Substitutions in a minibinder against a Methylibium sulfite reductase

The starting design is a 69-residue minibinder that lies against a sulfite reductase from an unclassified Methylibium. The target sequence may represent just one domain of the enzyme.

Target sequence: MSRHLVTHPLPRDLKPLEPPAPSAALPRPGMSALGPVYGVAFGQIEAAALARLLRDSGAAALRLTPHRALILEAGGRRDSTEFLTAADDPMLRIDACPGAPSCTSATVETRAMARALAPALETVAPGARRSLHVSGCTKGCARARAADITLVGRNGKFDLVRDGCAWDTPSQTGLSPEALRSFIGAL

Starting design: MSKKKKNKDKELRAKLSDKDIDELANMSVIIDSDEDSKSFQKALEKWEKNFKKGSLSELIKNVKVVPKK

Folding the sequences together gives this model.
């Protein structure tokens, strides 16, 4: 029995393969019983991009979930460059506030940095997938809980907090964007 | 009766019409919804109080919106 626990489920009934989460099933990109599910990077939705997706899919209704996911009820699945379509996309595990220049408390660009680091977080093993939080400052507005890797902007550079929140004591400080791109995958 | 409901798994739902999609297409805004955002949780609470409002444009009013320049 147990040797094929990981099978290819039907597209319309996706469930998380991770350890038991809170009682609700978390929607992941792919097909669900209601329709296609799309991820929303950083919780950020451009209205025109959403309209294009809704029109192209032919959805009858939209569900906006608290898990940074959209469900396009009765719609067809469509490719997208604006929304996350793959259940294993590392962007689903990355939180980032707006950062500089929009946030006056920040000295670094956070979402651009988060996108640049995303490929280094790819892994084939579900248990080895790491979460990343890129915060513009110690307030940690985008994520109030710990991440495996937390980067905190300070004076144009980043401090690193492992297994913690933006306000925790960093384990390394003053990291340049180039240094981060070189070693983040090894973390 | 009680104090707080479990709002963590609540979803905002809107039926779609061509008019609503056209209206959304003409908005120059970014909707900023965060998993742990107080703004999104307030939108869920407001939605529960105004359950007769289910259009897409009213769903958008209940989440944080920033102008796109």
């Amino acid at each position: 029995m147990s040797r094929h626990l990981v099978t290819h489920p039907l597209p319309r009934d996706l469930k998380p393969l991770e350890p038991p989460a809170p009682s609700a099933a978390l929607p992941r990109p792919g097909m669900s019983a209601l329709g296609p599910v799309y991820g929303v990077a950083f919780g950020q939705i451009e209205a025109a991009a959403l309209a294009r997706l809704l029109r192209d899919s032919g959805a009858a209704a939209l569900r906006l979930t608290p898990h940074r996911a959209l469900i396009l009820e009765a719609g067809g699945r469509r490719d997208s460059t604006e929304f996350l379509t793959a259940a294993d996309d590392p962007m689903l595990r990355i939180d980032a506030c707006p950062g500089a220049p929009s946030c006056t408390s920040a000295t670094v660009e956070t979402r651009a940095m988060a996108r640049a680091l995303a490929p280094a977080l790819e892994t084939v093993a579900p248990g080895a997938r790491r979460s990343l939080h890129v915060s513009g400052c110690t307030k940690g507005c985008a994520r109030a809980r710990a991440a495996d890797i937390t980067l905190v902007g300070r004076n144009g550079k980043f401090d690193l907090v492992r297994d913690g929140c933006a306000w925790d004591t960093p384990s390394q400080t003053g990291l340049s964007p180039e240094a981060l791109r070189s070693f983040i995958g090894a973390l | 009766m009680s104090k707080k409901k479990k709002n963590k798994d609540k979803e905002l739902r809107a039926k779609l019409s061509d008019k609503d999609i056209d209206e959304l297409a003409n908005m120059s805004v970014i909707i900023d919804s965060d998993e742990d955002s107080k703004s999104f949780q307030k939108a869920l609470e407001k939605w529960e109080k105004n359950f007769k409002k289910g259009s897409l444009s009213e769903l958008i009013k209940n989440v944080k919106v920033v102008p796109k320049k």

The binder's first strand forms backbone hydrogen bonds from L12 and A14 to target L64 and L62, and its second pairs V29 and I31 with target A47 and I45. Between the strands, binder L16, I21 and L24 cover a largely nonpolar surface that includes target L50, A51 and L54. Salt bridges lie around these contacts. All structures and changes in binding described here come from computation, not experiment. Each trial modifies the parent sequence, meaning the best design so far.

Trial 1 changes A to S at position 14 and K to D at position 53, and the variant is predicted to bind less tightly than the parent sequence. Binder A14 pairs with target L62 through its backbone, while binder K53, in a loop, has no lasting contact. Serine can make the same backbone bond, and the variant cannot be placed reliably, so the cause is unclear.

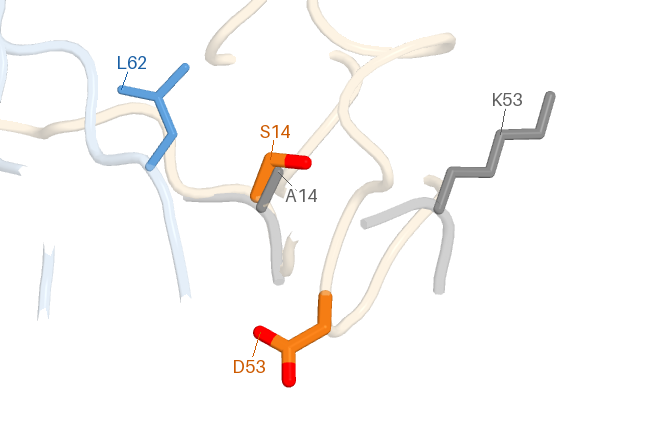
A to S at position 14 and K to D at position 53, with old side chains gray, new ones orange and target L62 blue. Only one of the repeated predictions is pictured each time, with dashes for its possible hydrogen bonds; the description keeps to bonds found in a majority of the models.

Following trial 2, L to I at position 16 and S to A at position 33, the binder is expected to bind more tightly. Both are loop positions. Binder I16 keeps the leucine's contacts with target L54 and A59 through L62. Binder A33 retains the backbone bond to target G43, adds one to R68 and rests against I45. The pose shifts, and binder I31 gains contact with target A47. Better nonpolar packing may be responsible, though neither substitution is tested alone. Both are carried forward.

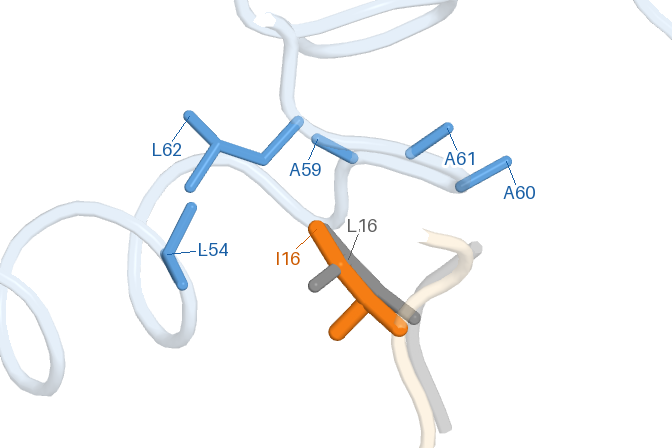
L to I at position 16, with target L54 and A59 through L62.

Trial 3 combines A to D at position 14, I to L at position 21 and I to T at position 60. In the prediction it performs far worse than the parent sequence, with no dependable placement. Binder I21, in the first helix, had fitted against target A51, L54 and R55, while binder I60, in the third, only grazed target L50. Leucine's different branching may spoil the fit, and aspartate is generally a poor strand residue.

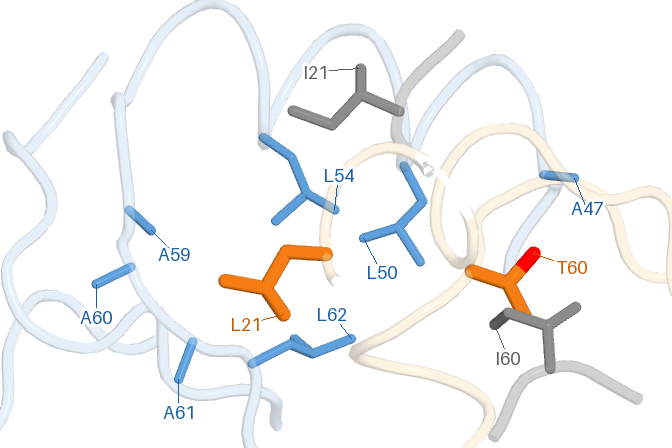
I to L at position 21 and I to T at position 60, overlaid on the parent pose near target L50, L54 and L62.

Trial 4 changes D to P at position 22, A to Y at position 25 and L to E at position 56. This variant is predicted to bind far less tightly, and its position is uncertain. Binder D22 had formed a salt bridge with target R55. Proline removes that charge and tends to disrupt helices. Tyrosine may also crowd target A48 and A51, and glutamate brings charge near the nonpolar target L54 and L62.

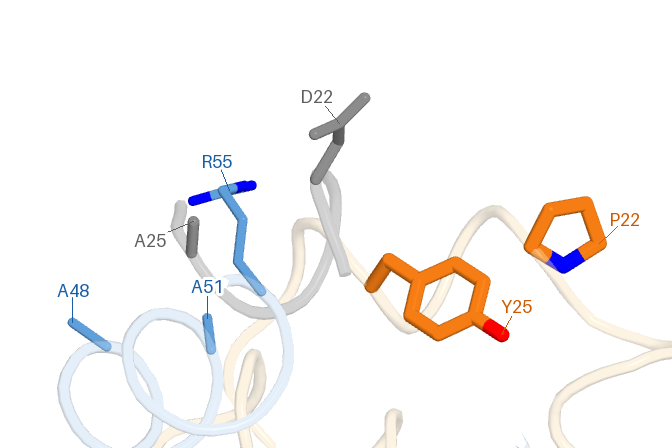
A to Y at position 25 and D to P at position 22, overlaid on the parent pose with target A48, A51 and R55.

After trial 5, E to H at position 11, A to S at position 33 and D to Y at position 34, binding is expected to stay about the same. In the binder's loops, H11 trades a salt bridge with target R63 for a hydrogen bond and packing, and S33 loses target I45 and R68. Binder Y34 leaves target R68 for C97, P98, C141 and A142, and in the shifted pose binder D32 pairs with target R111. Gains and losses may cancel, and the parent sequence stays.

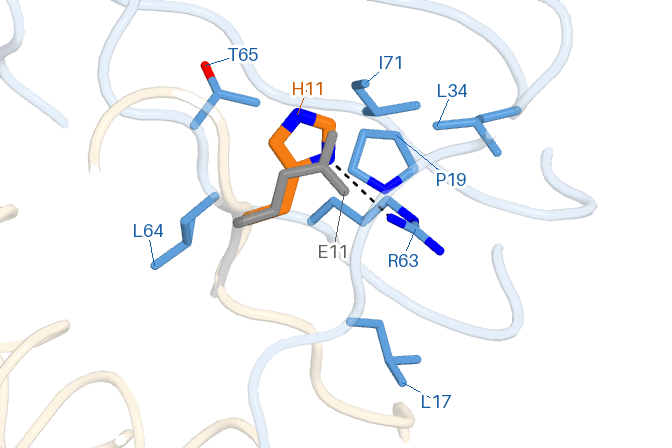
E to H at position 11 near target R63 and T65, with the old binder overlaid on the new pose.

Trial 6 brings L to I at position 24, A to W at position 25 and V to I at position 63. The modelled variant fares far worse and has no convincing pose. Binder L24 had nestled against target A47, L50 and A51, whereas binder A25 and V63 made only glancing contact. A beta-branched residue next to a bulky tryptophan could keep the first helix from seating.

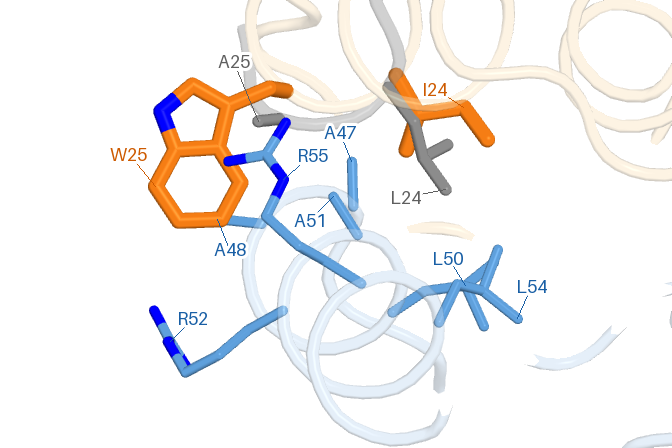
L to I at position 24 and A to W at position 25, with target residues including A47, L50, A51 and R55.

Trial 7, A to Q at position 33, gives a variant predicted to bind about as tightly as the parent sequence. Binder Q33 keeps the bond to target G43 and reaches the backbone of T65, but gives up I45 and R68. Binder I30 and I31 also lose packing with target E46 and A47. The new polar contact seems only to offset these losses, and alanine is retained.

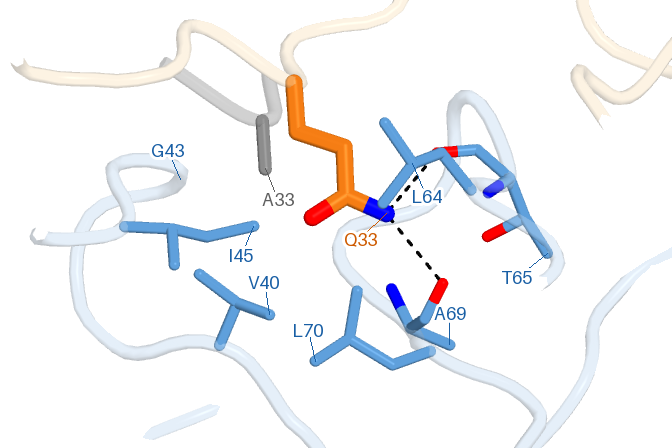
A to Q at position 33, with target residues including G43, I45 and T65.

With trial 8, F to Y at position 40, I to L at position 60 and K to A at position 68, the binder is expected to hold less tightly. Binder F40, in the second helix, had packed against target L64, T65 and P66. Tyrosine exchanges the L64 packing for a hydrogen bond to its backbone, and the pose moves. A hydroxyl may be a poor trade here, although the substitutions at the lightly contacting positions 60 and 68 could also contribute.

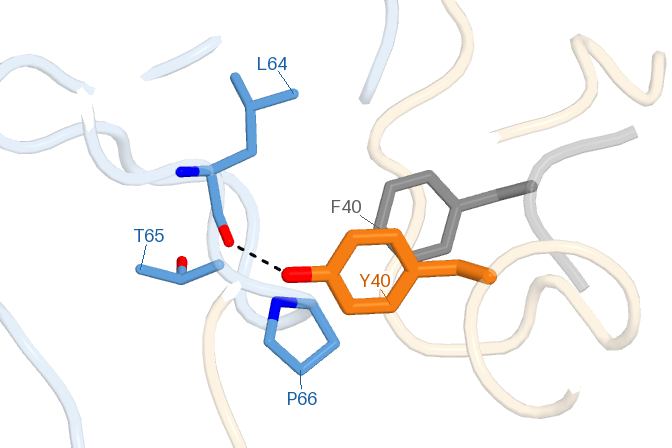
F to Y at position 40, with target L64, T65 and P66.

Trial 9 changes E to D at position 11, L to E at position 24 and L to I at position 56. Its computed performance is far worse, and no reliable pose emerges. Glutamate at binder position 24 would face the nonpolar target A47, L50 and A51, where burying a charge is probably costly. The shorter binder D11 may also struggle to reach target R63. Binder L56 had made little contact.

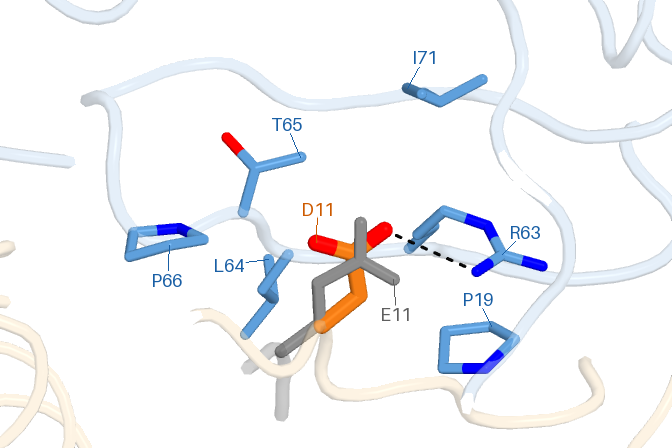
E to D at position 11, with target residues including R63 and T65.

Trial 10, R to A at position 13, is predicted to bind less tightly than the parent sequence. Binder R13, on the first strand, lies along target R63 and forms a salt bridge with target E73. Alanine still touches R63 but loses E73. The salt bridge and longer side chain therefore appear to be worth more than relief from the neighbouring positive charge.

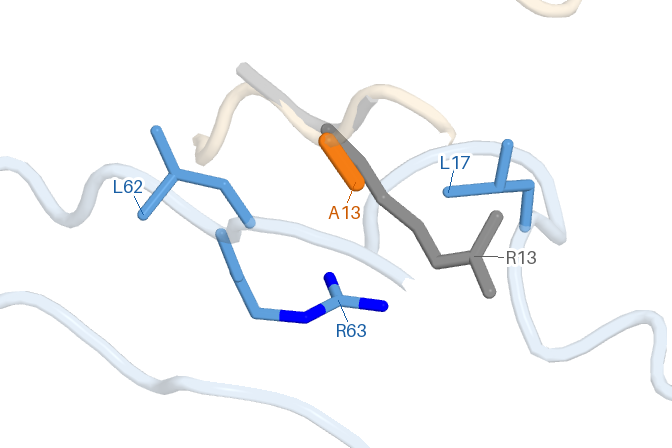
R to A at position 13 near target L17, L62 and R63, with the old binder overlaid on the new pose.

Following trial 11, I to W at position 31, weaker binding is expected. On the binder's second strand, tryptophan preserves the backbone bond and packing with target I45 but loses target A47. The pose shifts, and binder E35 loses its backbone bond to target P66, while binder D32 gains a salt bridge with target R111. The large ring probably fits only by displacing the binder.

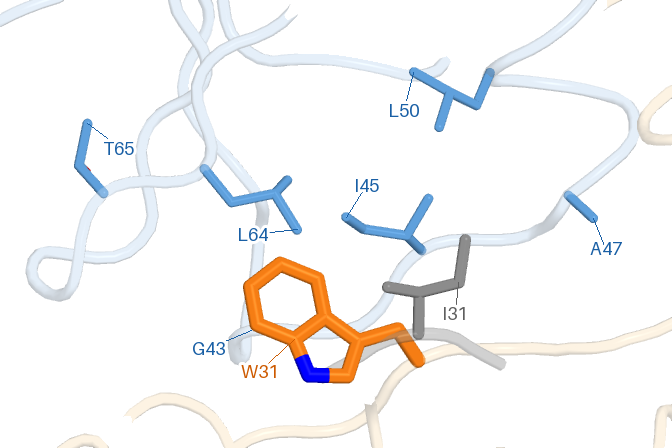
I to W at position 31, with target residues including I45, A47 and L50.

Trial 12 combines K to V at position 10, L to Y at position 12 and E to Y at position 35, and in the model it performs worse. Binder V10 and Y12 both pick up target P20, and the strand bond to target L64 survives. However, binder Y35 lacks the backbone bond to target P66, and binder F40 comes away from target L64 and T65. The added loop contacts apparently do not repay those losses.

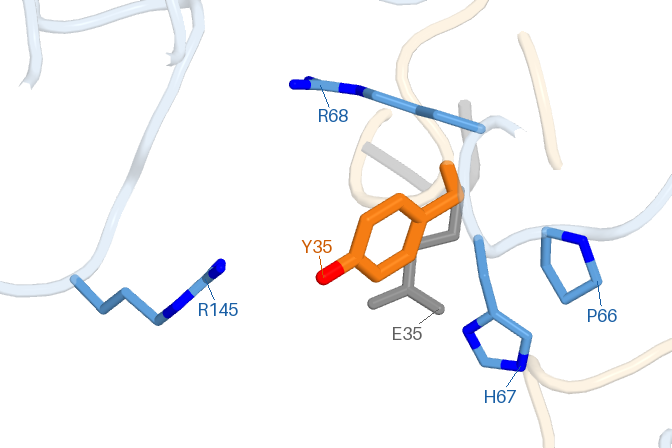
E to Y at position 35, with target P66, H67, R68 and R145.

Trial 13 pairs E to D at position 11 with L to Y at position 24. The variant is predicted to bind far less tightly and cannot be positioned with confidence. Tyrosine may be too large for the leucine's place against target A47, L50 and A51. As in trial 9, though, a weakened salt bridge from binder position 11 to target R63 could share the blame.

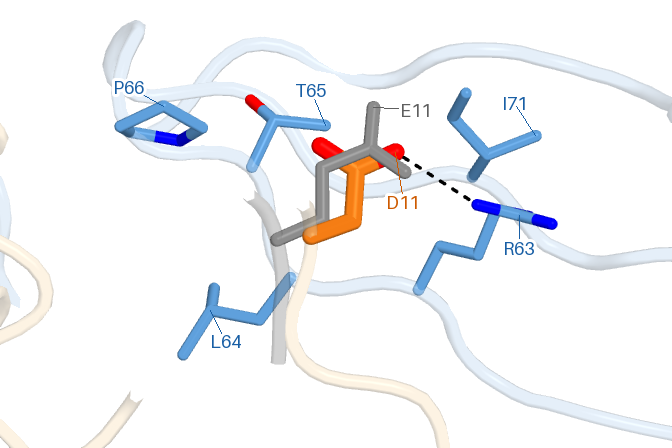
E to D at position 11, with target R63 through P66 and I71.

After trial 14, L to K at position 24 and D to E at position 34, binding is expected to be far weaker, again without a trustworthy pose. Glutamate conserves the charge that binder D34 offers target R68, so suspicion falls more on lysine, which brings charge to the nonpolar face of the target helix.

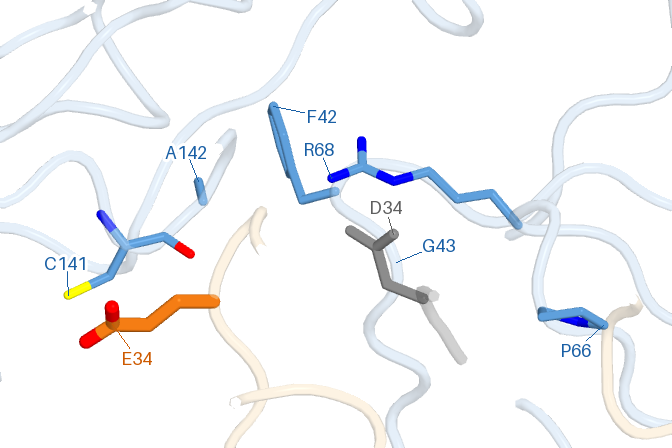
D to E at position 34, overlaid on the parent pose near target G43, P66 and R68.

Trial 15 changes K to I at position 15, W to F at position 47 and K to N at position 53, and the variant is predicted to outperform the parent sequence. Binder I15 only brushes target K15, A60 and A61, and binder positions 47 and 53 have no persistent contact before or after. The contacts do not explain the gain, though isoleucine's preference for strands might help. All three substitutions join the parent sequence.

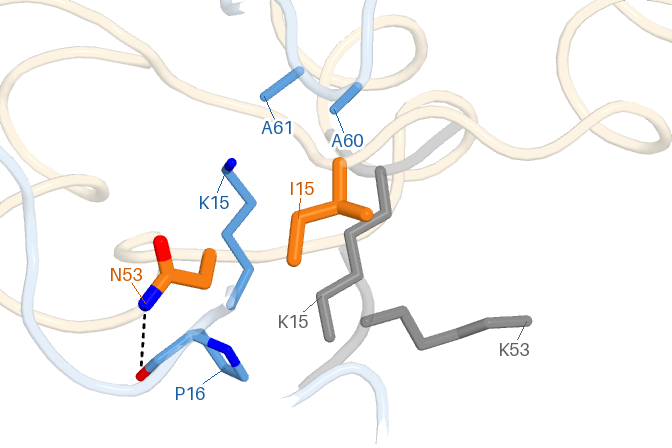
K to I at position 15 and K to N at position 53, with target K15, P16, A60 and A61.

Trial 16, A to W at position 14 and D to Y at position 36, yields a variant computed to bind less tightly. Binder W14 keeps the backbone bond to target L62 but adds no packing, and binder Y36, in a loop, forfeits the salt bridge with target R145. Binder I16 and I30 also lose some packing. These losses may outweigh new contacts from binder F51 to target L17 and E18.

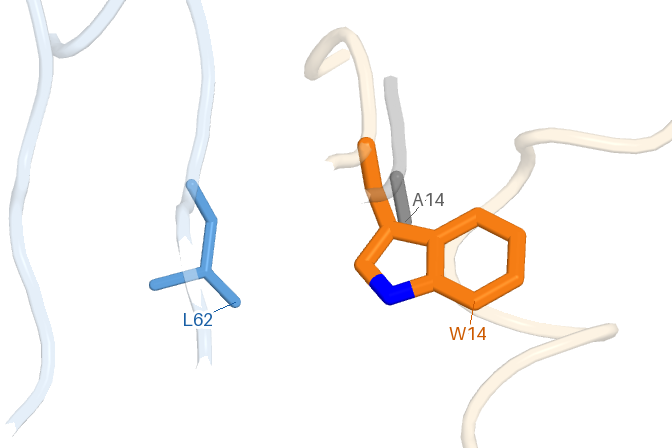
A to W at position 14, with target L62.

Following trial 17, E to P at position 35, the binder is expected to bind more tightly. Proline gives up the backbone bond to target P66 but packs against both P66 and R68. Binder D34 gains a backbone bond to target G43 and no longer sits close to the like-charged target D95, while binder D18 gains a salt bridge with target R12. Proline's ring may hold the loop in a favorable shape. The substitution is kept.

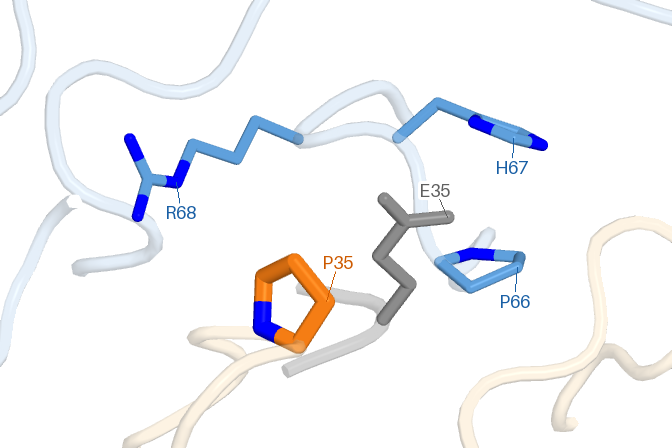
E to P at position 35, with target P66, H67 and R68.

Trial 18 changes I to Y at position 21, D to L at position 22 and P to Y at position 35. The modelled variant performs far worse, and its placement is unresolved. Binder Y21 may overcrowd target A51, L54 and R55, binder L22 cannot form the salt bridge to target R55, and the loop loses its proline. Any of these could contribute.

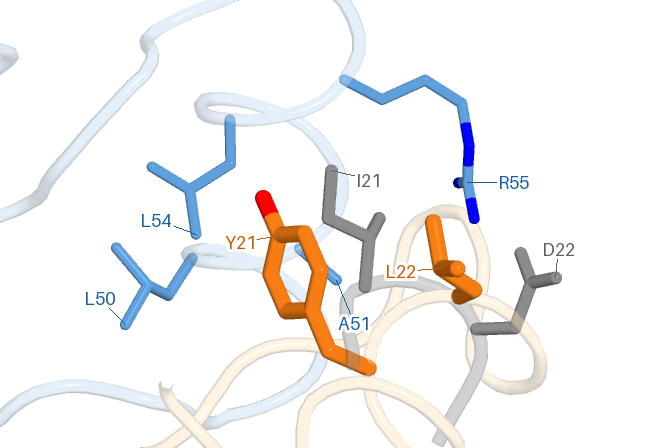
I to Y at position 21 and D to L at position 22, overlaid on the parent pose with target L50, A51, L54 and R55.

The best design overall comes from trial 17. It carries I15, I16, A33, P35, F47 and N53, has a confidently modelled interface, and is predicted to bind far better than the starting design.

Final design: MSKKKKNKDKELRAIISDKDIDELANMSVIIDADPDSKSFQKALEKFEKNFKNGSLSELIKNVKVVPKK

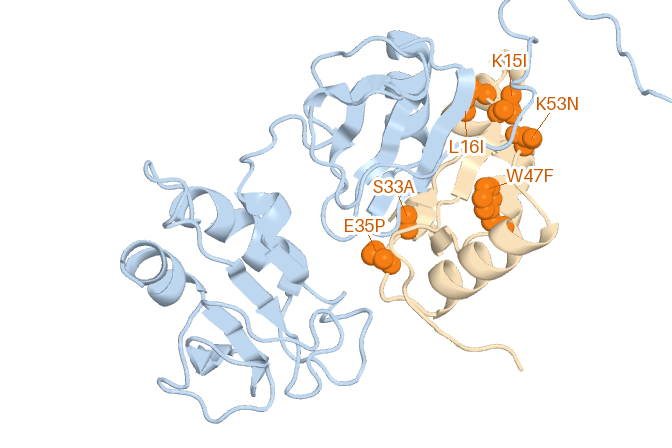
The final complex, with the target pale blue, the binder pale orange and side chains that differ from the start as orange spheres.

For this target, the predictions favor a binder whose strands pair with target L62 and L64 and with target I45 and A47. They favor aliphatic side chains against the target helix, with isoleucine at binder positions 16, 21 and 31 and leucine at 24, plus phenylalanine at 40 against target L64 and T65. In the binder loop after the second strand, proline suits position 35, and alanine suits 33, where glutamine is also tolerated. Complementary charges surround this core, with binder E11, R13, D18, D22 and K68 meeting target R63, E73, R12, R55 and E46, respectively.

The predictions disfavor trimming binder R13 to alanine or enlarging I31 to tryptophan, and no variant replacing A14 does as well as its parent. The largest predicted losses all involve the binder's first helix, at positions 21, 22, 24 or 25. Those substitutions always come with others, so no single one is proven responsible, but the pattern argues against added bulk, altered branching, buried charge or proline along that face.